The target is an ACT domain-containing protein from Pseudomonadaceae.

Target sequence: MLSLPTAPASRADHWHPRTAQLQACDMQFAIVAEAEADILGRLLAFFAQLQLVPHWLEVNRLGDDLLVQLRQPGLTPHRAEVIAQKMRSLVSVSSVELAHSPVP

Starting minibinder sequence: SEEERRRRIREVKLEGYRYLFRMERAQSDEELFEIFEGMVRFMEENAKGDAELEELAARLVGAFKEIYARRQ

A model of the two together, with the target as the first chain:
């Protein structure tokens, strides 16, 4: 017996679309900022104030620049974009890029 | 002008950092090599004559090697 969806209504209508913006996932932030003493702490505070701990964090200083990459589970893409916009409002932040992290 | 030169150097650095982030995110060896080849062409065209940018290019080549090694 083939494994088919069990719902008696239309199978197409039983597909439950969730936009990537509504589903929590593993969000990756790629941040370029000035290498100032407090900038890393300010970036991480956005997560701490939400009771979130990044799964993975890498920080590289290249001259006067600080390159920060992190992965944070438990964020919807919408929530992640809100955080990214707050980061971008910081004078010392040059860029913030978001990606879904398809790699576990 | 000196201000124009500094701004251009900054723009090249930011694009170099984007290549690094893209290499880190690559889903396959083929994608990784394509990004790396693009990075090499970009830096060859834009880093000449600036020691800081040439150093960055060398570090990006090193980063590629590390990324590739981790995938093995």
């Amino acid at each position: 017996m083939l494994s088919l969806p069990t719902a008696p209504a239309s199978r197409a209508d039983h597909w439950h679309p969730r936009t990537a913006q509504l589903q929590a996932c593993d969000m990756q932030f790629a941040i370029v900022a000035e290498a100032e003493a407090d900038i890393l702490g300010r970036l991480l505070a956005f997560f701490a104030q939400l009771q979130l701990v990044p799964h993975w964090l890498e920080v590289n200083r290249l001259g006067d620049d600080l390159l920060v990459q992190l992965r944070q589970p438990g964020l919807t893409p919408h929530r992640a974009e809100v955080i990214a916009q707050k980061m971008r409002s910081l004078v010392s932040v040059s860029s913030v890029e978001l990606a879904h992290s398809p790699v576990p | 002008s000196e201000e124009e030169r500094r701004r251009r150097i900054r723009e090249v650095k930011l694009e170099g950092y984007r290549y690094l982030f893209r290499m880190e995110r690559a889903q396959s060896d083929e994608e990784l090599f394509e990004i790396f080849e693009g990075m090499v062409r970009f830096m060859e065209e834009n880093a000449k004559g600036d020691a800081e940018l040439e150093e960055l290019a060398a570090r990006l080549v090193g980063a590629f090697k590390e990324i590739y090694a981790r995938r093995q």

Every structure and every shift in binding here is a model's prediction, not a measurement.

## Design 1: Q27E

We begin with Q27E, which ranks about level with the start. The binder's Gln27 sits in a loop and only grazes target Pro102, and glutamate finds no lasting partner. The new charge seems to have little to act on, so we keep the start as our working design.

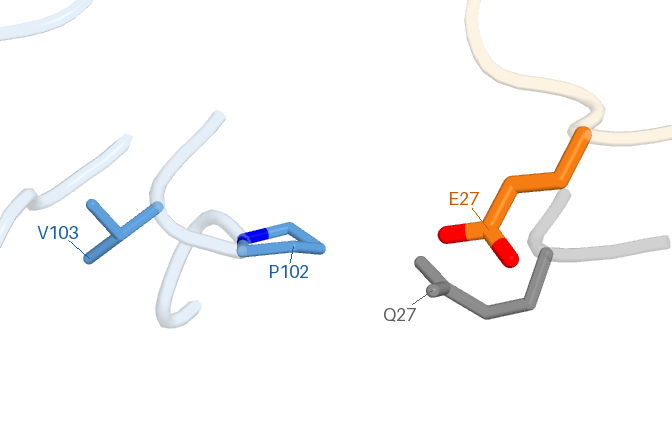
Q27E near target Pro102 and Val103, with the old side chain gray, the new one orange and target residues blue. Throughout, dashed lines are the polar contacts of just the one model drawn; the text counts only contacts that most of the models share.

## Design 2: E24N

E24N is predicted to bind far better. In the binder's first helix, Glu24 sits close to target Glu58, negative beside negative. Neutral asparagine instead hydrogen bonds to target Glu58 and Gln69, with a backbone hydrogen bond to target Arg71. Binder Arg70 also gains a salt bridge to that glutamate. Trading repulsion for attraction probably explains the gain, and we carry E24N forward.

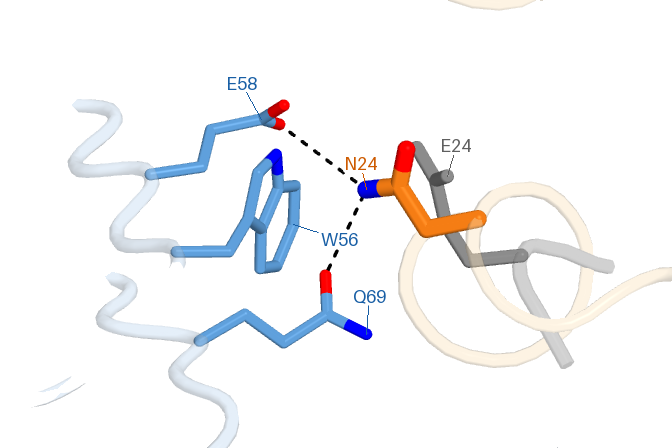
E24N with target Trp56, Glu58 and Gln69.

## Design 3: K13R

Next, K13R ranks lower than our new working design. Lys13, in the binder's first helix, forms a salt bridge with target Asp65, which arginine hardly engages. The pose shifts, and binder Arg10 loses its links to target Asp65 and Ser94. Keeping the charge evidently doesn't guarantee keeping the geometry.

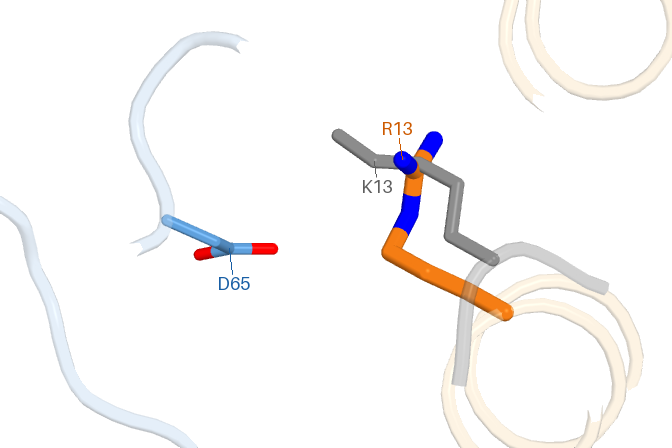
K13R beside target Asp65.

## Design 4: R59A

With R59A, predicted binding is essentially unchanged. Arg59, in the binder's third helix, rests against target Leu62, while alanine scarcely reaches it. That packing appears to be worth little in this background. The arginine stays.

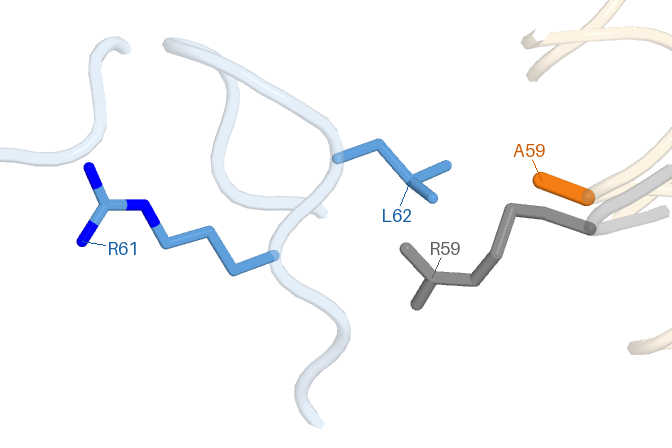
R59A near target Arg61 and Leu62.

## Design 5: L14Y

L14Y is predicted to bind worse. In the first helix, binder Leu14 just brushes target Val32, whereas tyrosine packs against it and hydrogen bonds to target Ser94. But binder Arg10 loses its salt bridge to target Asp65, so the larger ring may cost more nearby than it earns.

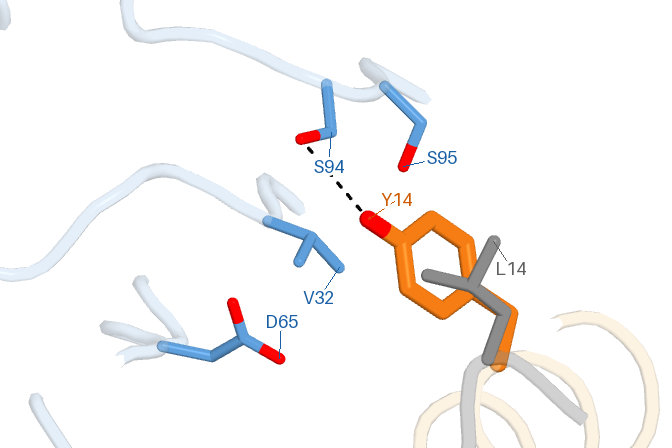
L14Y among target Val32, Asp65, Ser94 and Ser95.

## Design 6: F21L

F21L ranks far lower. From the first helix, binder Phe21 covers Ala30, Val32, Leu67 and Gln69 on the target's strands. With leucine, the model cannot place the binder reliably, so we have no new contacts to read. Presumably this mostly hydrophobic patch needs the broad ring.

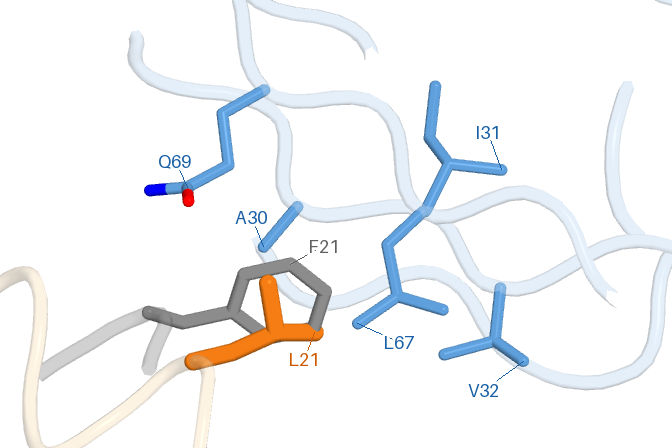
F21L with target Ala30, Val32, Leu67 and Gln69.

## Design 7: L56V

L56V is predicted to bind better. Leucine and valine alike only skim target Leu62 from the binder's third helix. Elsewhere, binder Leu14 settles onto target Val32, while binder Lys13 and Tyr17 lose contacts with target Asp65 and Leu62, respectively. These contacts don't clearly explain the gain. Our working design becomes E24N/L56V.

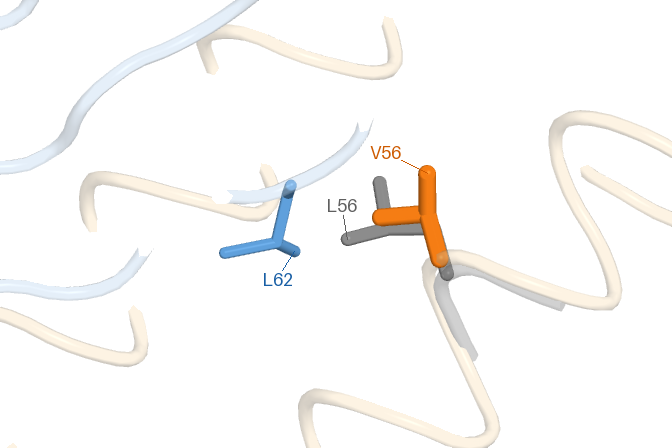
L56V beside target Leu62.

## Design 8: R70Y

Now R70Y, which ranks lower. Arg70 reaches from the binder's third helix to form a salt bridge with target Glu58, and tyrosine holds no stable contact. Binder Arg10 also lets go of target Asp65 and Ser94. Losing these polar pairings is the likely cost.

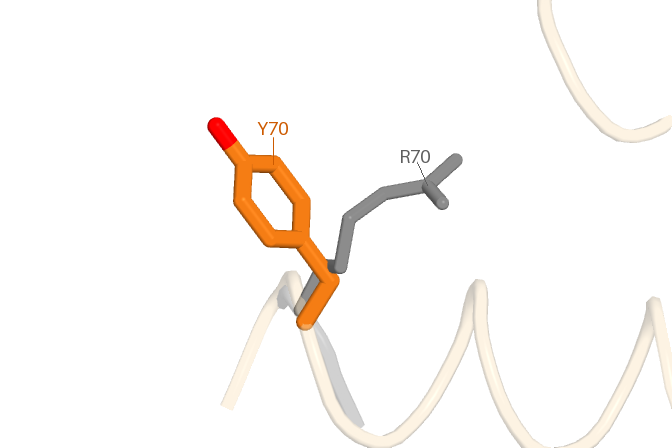
R70Y, with the old binder laid onto the new pose and no target residue near enough to draw.

## Design 9: F21Y

F21Y is predicted to bind much worse. Tyrosine keeps most of the phenylalanine's packing and adds a hydrogen bond to the backbone of target Ile31. Yet both the ring and binder Leu14 come off target Val32, and binder Arg10 loses its partners. Making room for the hydroxyl may unseat the helix.

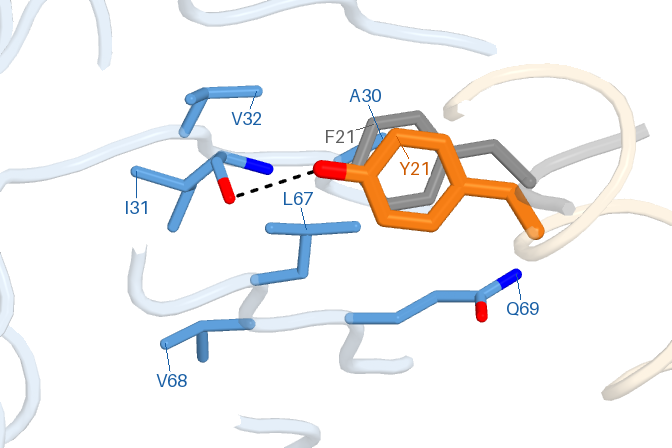
F21Y among target Ala30, Ile31, Val32, Leu67 and Gln69.

## Design 10: R59E

R59E ranks lower. In the working design, binder Arg59 now hydrogen bonds to the backbone of target Arg61, besides lying against target Leu62. Glutamate keeps the packing but cannot donate a hydrogen bond. Binder Asn24 also loses its bonds to target Glu58 and Arg71, which may add to the penalty.

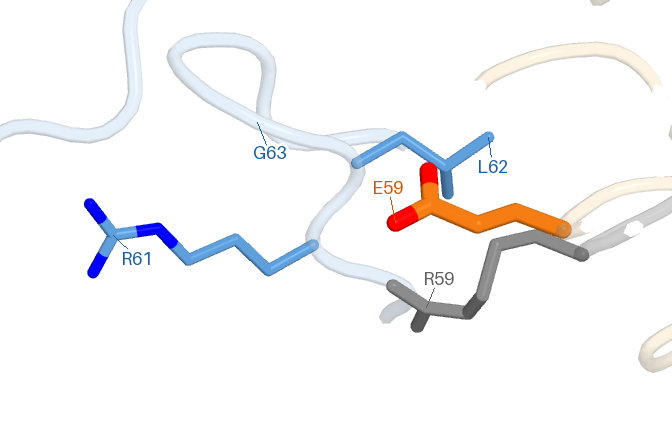
R59E with target Arg61, Leu62 and Gly63.

## Design 11: N24E

With N24E, the design is predicted to bind far worse. Binder Asn24 leans on target Trp56 and hydrogen bonds to target Glu58, Gln69 and Arg71. Glutamate still touches target Gln69, but gives up that network and again puts like charges together. This reversal supports our reading of E24N.

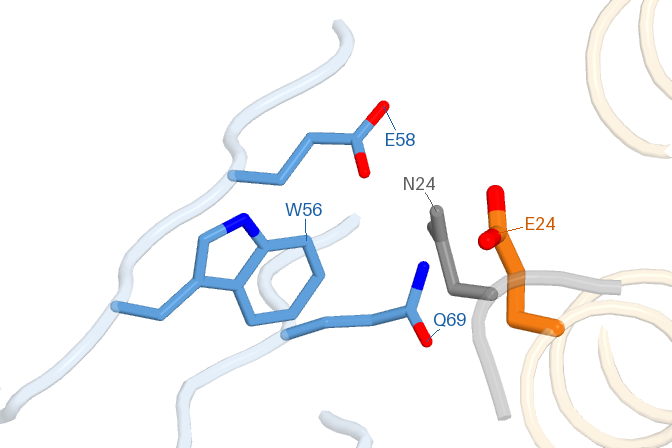
N24E facing target Trp56, Glu58 and Gln69.

## Design 12: F21L

F21L, this time with L56V in place, ranks far lower. Here we can read the contacts: leucine retains target Leu67 and Gln69 but misses Ala30 and Val32, and binder Arg10 and Asn24 lose interactions too. Hydrophobicity alone seems insufficient without the ring's reach.

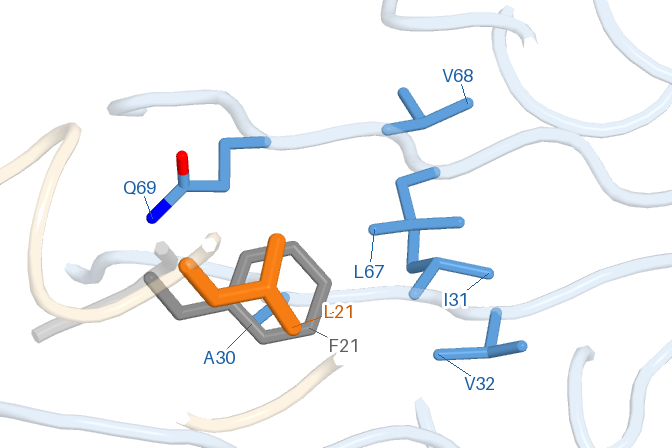
F21L against target Ala30, Val32, Leu67 and Gln69.

## Design 13: Q27E

Q27E on the current working design leaves the ranking about where it was. The loop residue exchanges a glancing contact with target Pro102 for one with target Ser101. It again looks peripheral, and we keep glutamine.

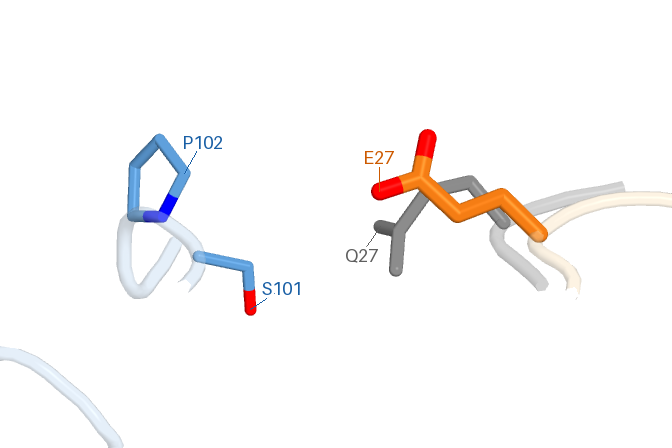
Q27E near target Ser101 and Pro102.

## Design 14: R25I

R25I is predicted to bind about equally well. In the first helix, binder Arg25 lies against target Gln28 and Ala99, while isoleucine meets target Trp56. Binder Asn24 loses hydrogen bonds, but binder Tyr17 and Leu60 gain packing against target Leu62. Gains and losses may cancel, and the change isn't kept.

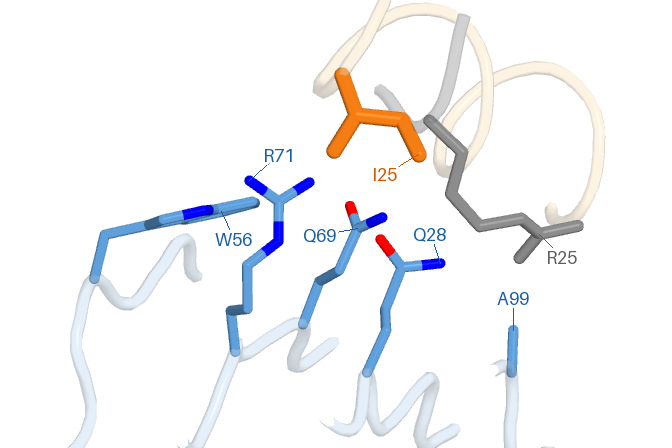
R25I among target Gln28, Trp56, Gln69, Arg71 and Ala99.

## Design 15: L20D

L20D ranks much lower. Leu20, in the binder's first helix, makes only light contact with target Glu58, Asn60, Leu67 and Gln69. Aspartate yields no trustworthy pose, but we can suspect that a negative charge sits badly between the target's glutamate and its greasy leucine.

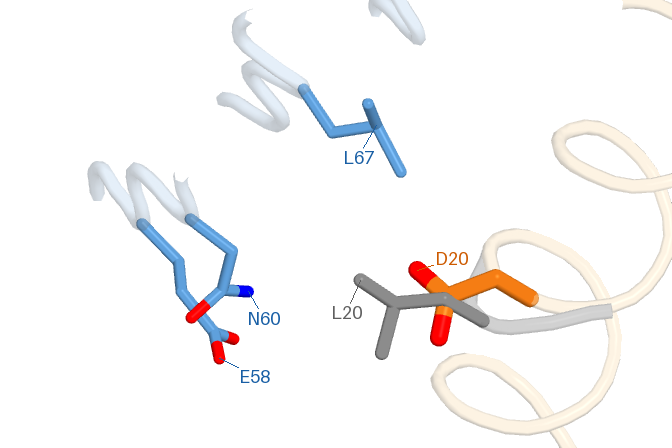
L20D with target Glu58, Asn60 and Leu67.

## Design 16: L20F

At the same position, L20F is predicted to bind far worse. The ring presses on target Asn60 and Leu67 more than leucine does. Meanwhile binder Asn24 loses target Trp56 and Arg71, and binder Arg59 loses its backbone partner. The added bulk probably disturbs the surrounding fit.

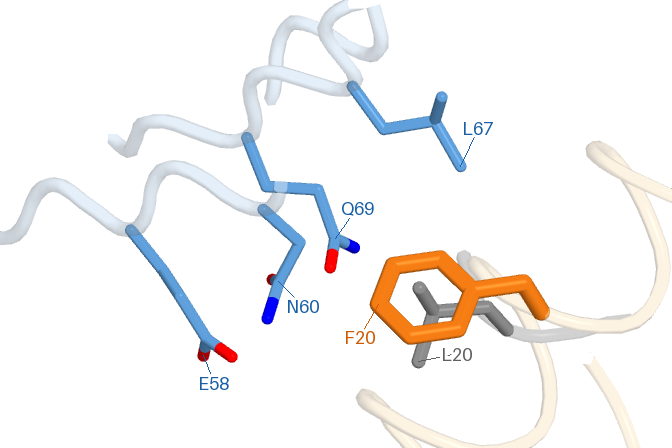
L20F beside target Glu58, Asn60, Leu67 and Gln69.

## Design 17: R59L

R59L ranks far lower. Leucine still contacts target Leu62, but the bond to target Arg61 disappears, along with polar contacts of binder Arg10 and Asn24. Remember that alanine is tolerated before L56V. Arginine may matter more in this background, or leucine and glutamate may disturb the interface in ways alanine doesn't.

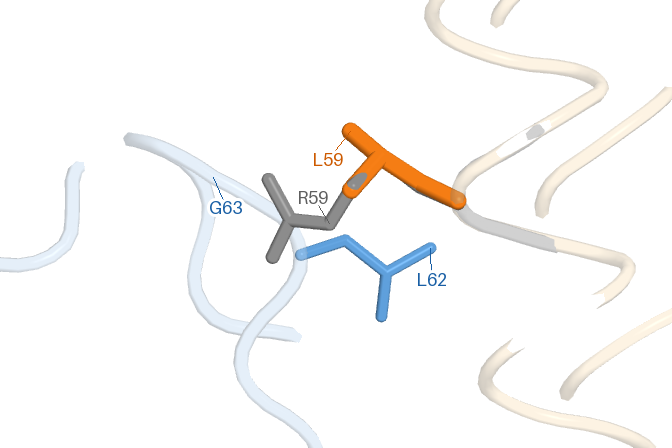
R59L near target Leu62 and Gly63, with the old binder laid onto the new pose.

## Design 18: A63M

A63M is predicted to bind better. Ala63, in the binder's third helix, has no consistent contact with the target. Methionine reaches target Asn60 and Leu62, and its long, flexible side chain plausibly fills unused space without displacing other contacts. We keep it.

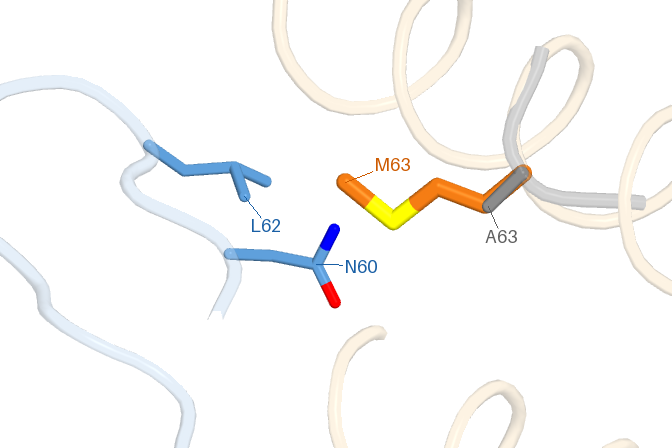
A63M with target Asn60 and Leu62.

## What the predictions favor

The best design overall is E24N/L56V/A63M, with a confidently modelled interface and far better predicted binding than the start.

Its sequence: SEEERRRRIREVKLEGYRYLFRMNRAQSDEELFEIFEGMVRFMEENAKGDAELEEVAARLVGMFKEIYARRQ

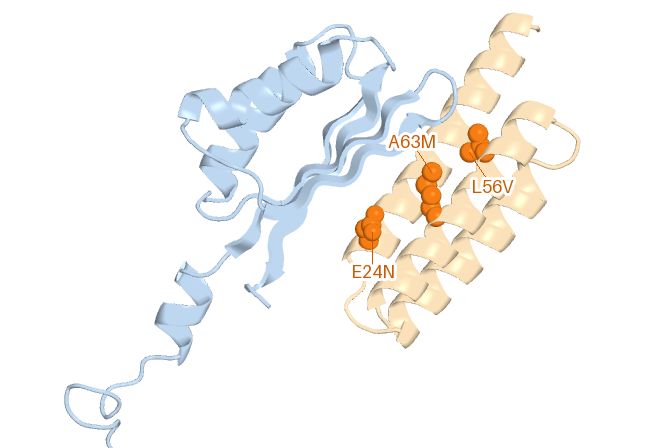
The whole final complex, target pale blue and binder pale orange, with the side chains changed by E24N/L56V/A63M as orange spheres.

So what does this target want? Along the binder's first helix, the predictions favor Phe21 on the patch around target Val32 and Leu67, and neutral, hydrogen-bonding Asn24 by target Glu58 and Gln69. They prefer medium-sized, nonpolar leucines at binder positions 14 and 20. Binder Arg10 and Tyr17 engage target Asp65, and binder Arg18 pairs with target Glu97, though no design changes those positions.

Along the third helix, they favor a compact Val56, Arg59 to hydrogen bond with the target's backbone, Met63 to reach target Asn60 and Leu62, and positive Arg70 opposite target Glu58. Binder positions 25 and 27 look more forgiving.

They argue against acids at binder positions 20, 24 and 59, aromatic rings at 14, 20 and 70, arginine at 13, leucine at 59, and either leucine or tyrosine at 21. Above all, they favor new contacts that leave the existing fit intact.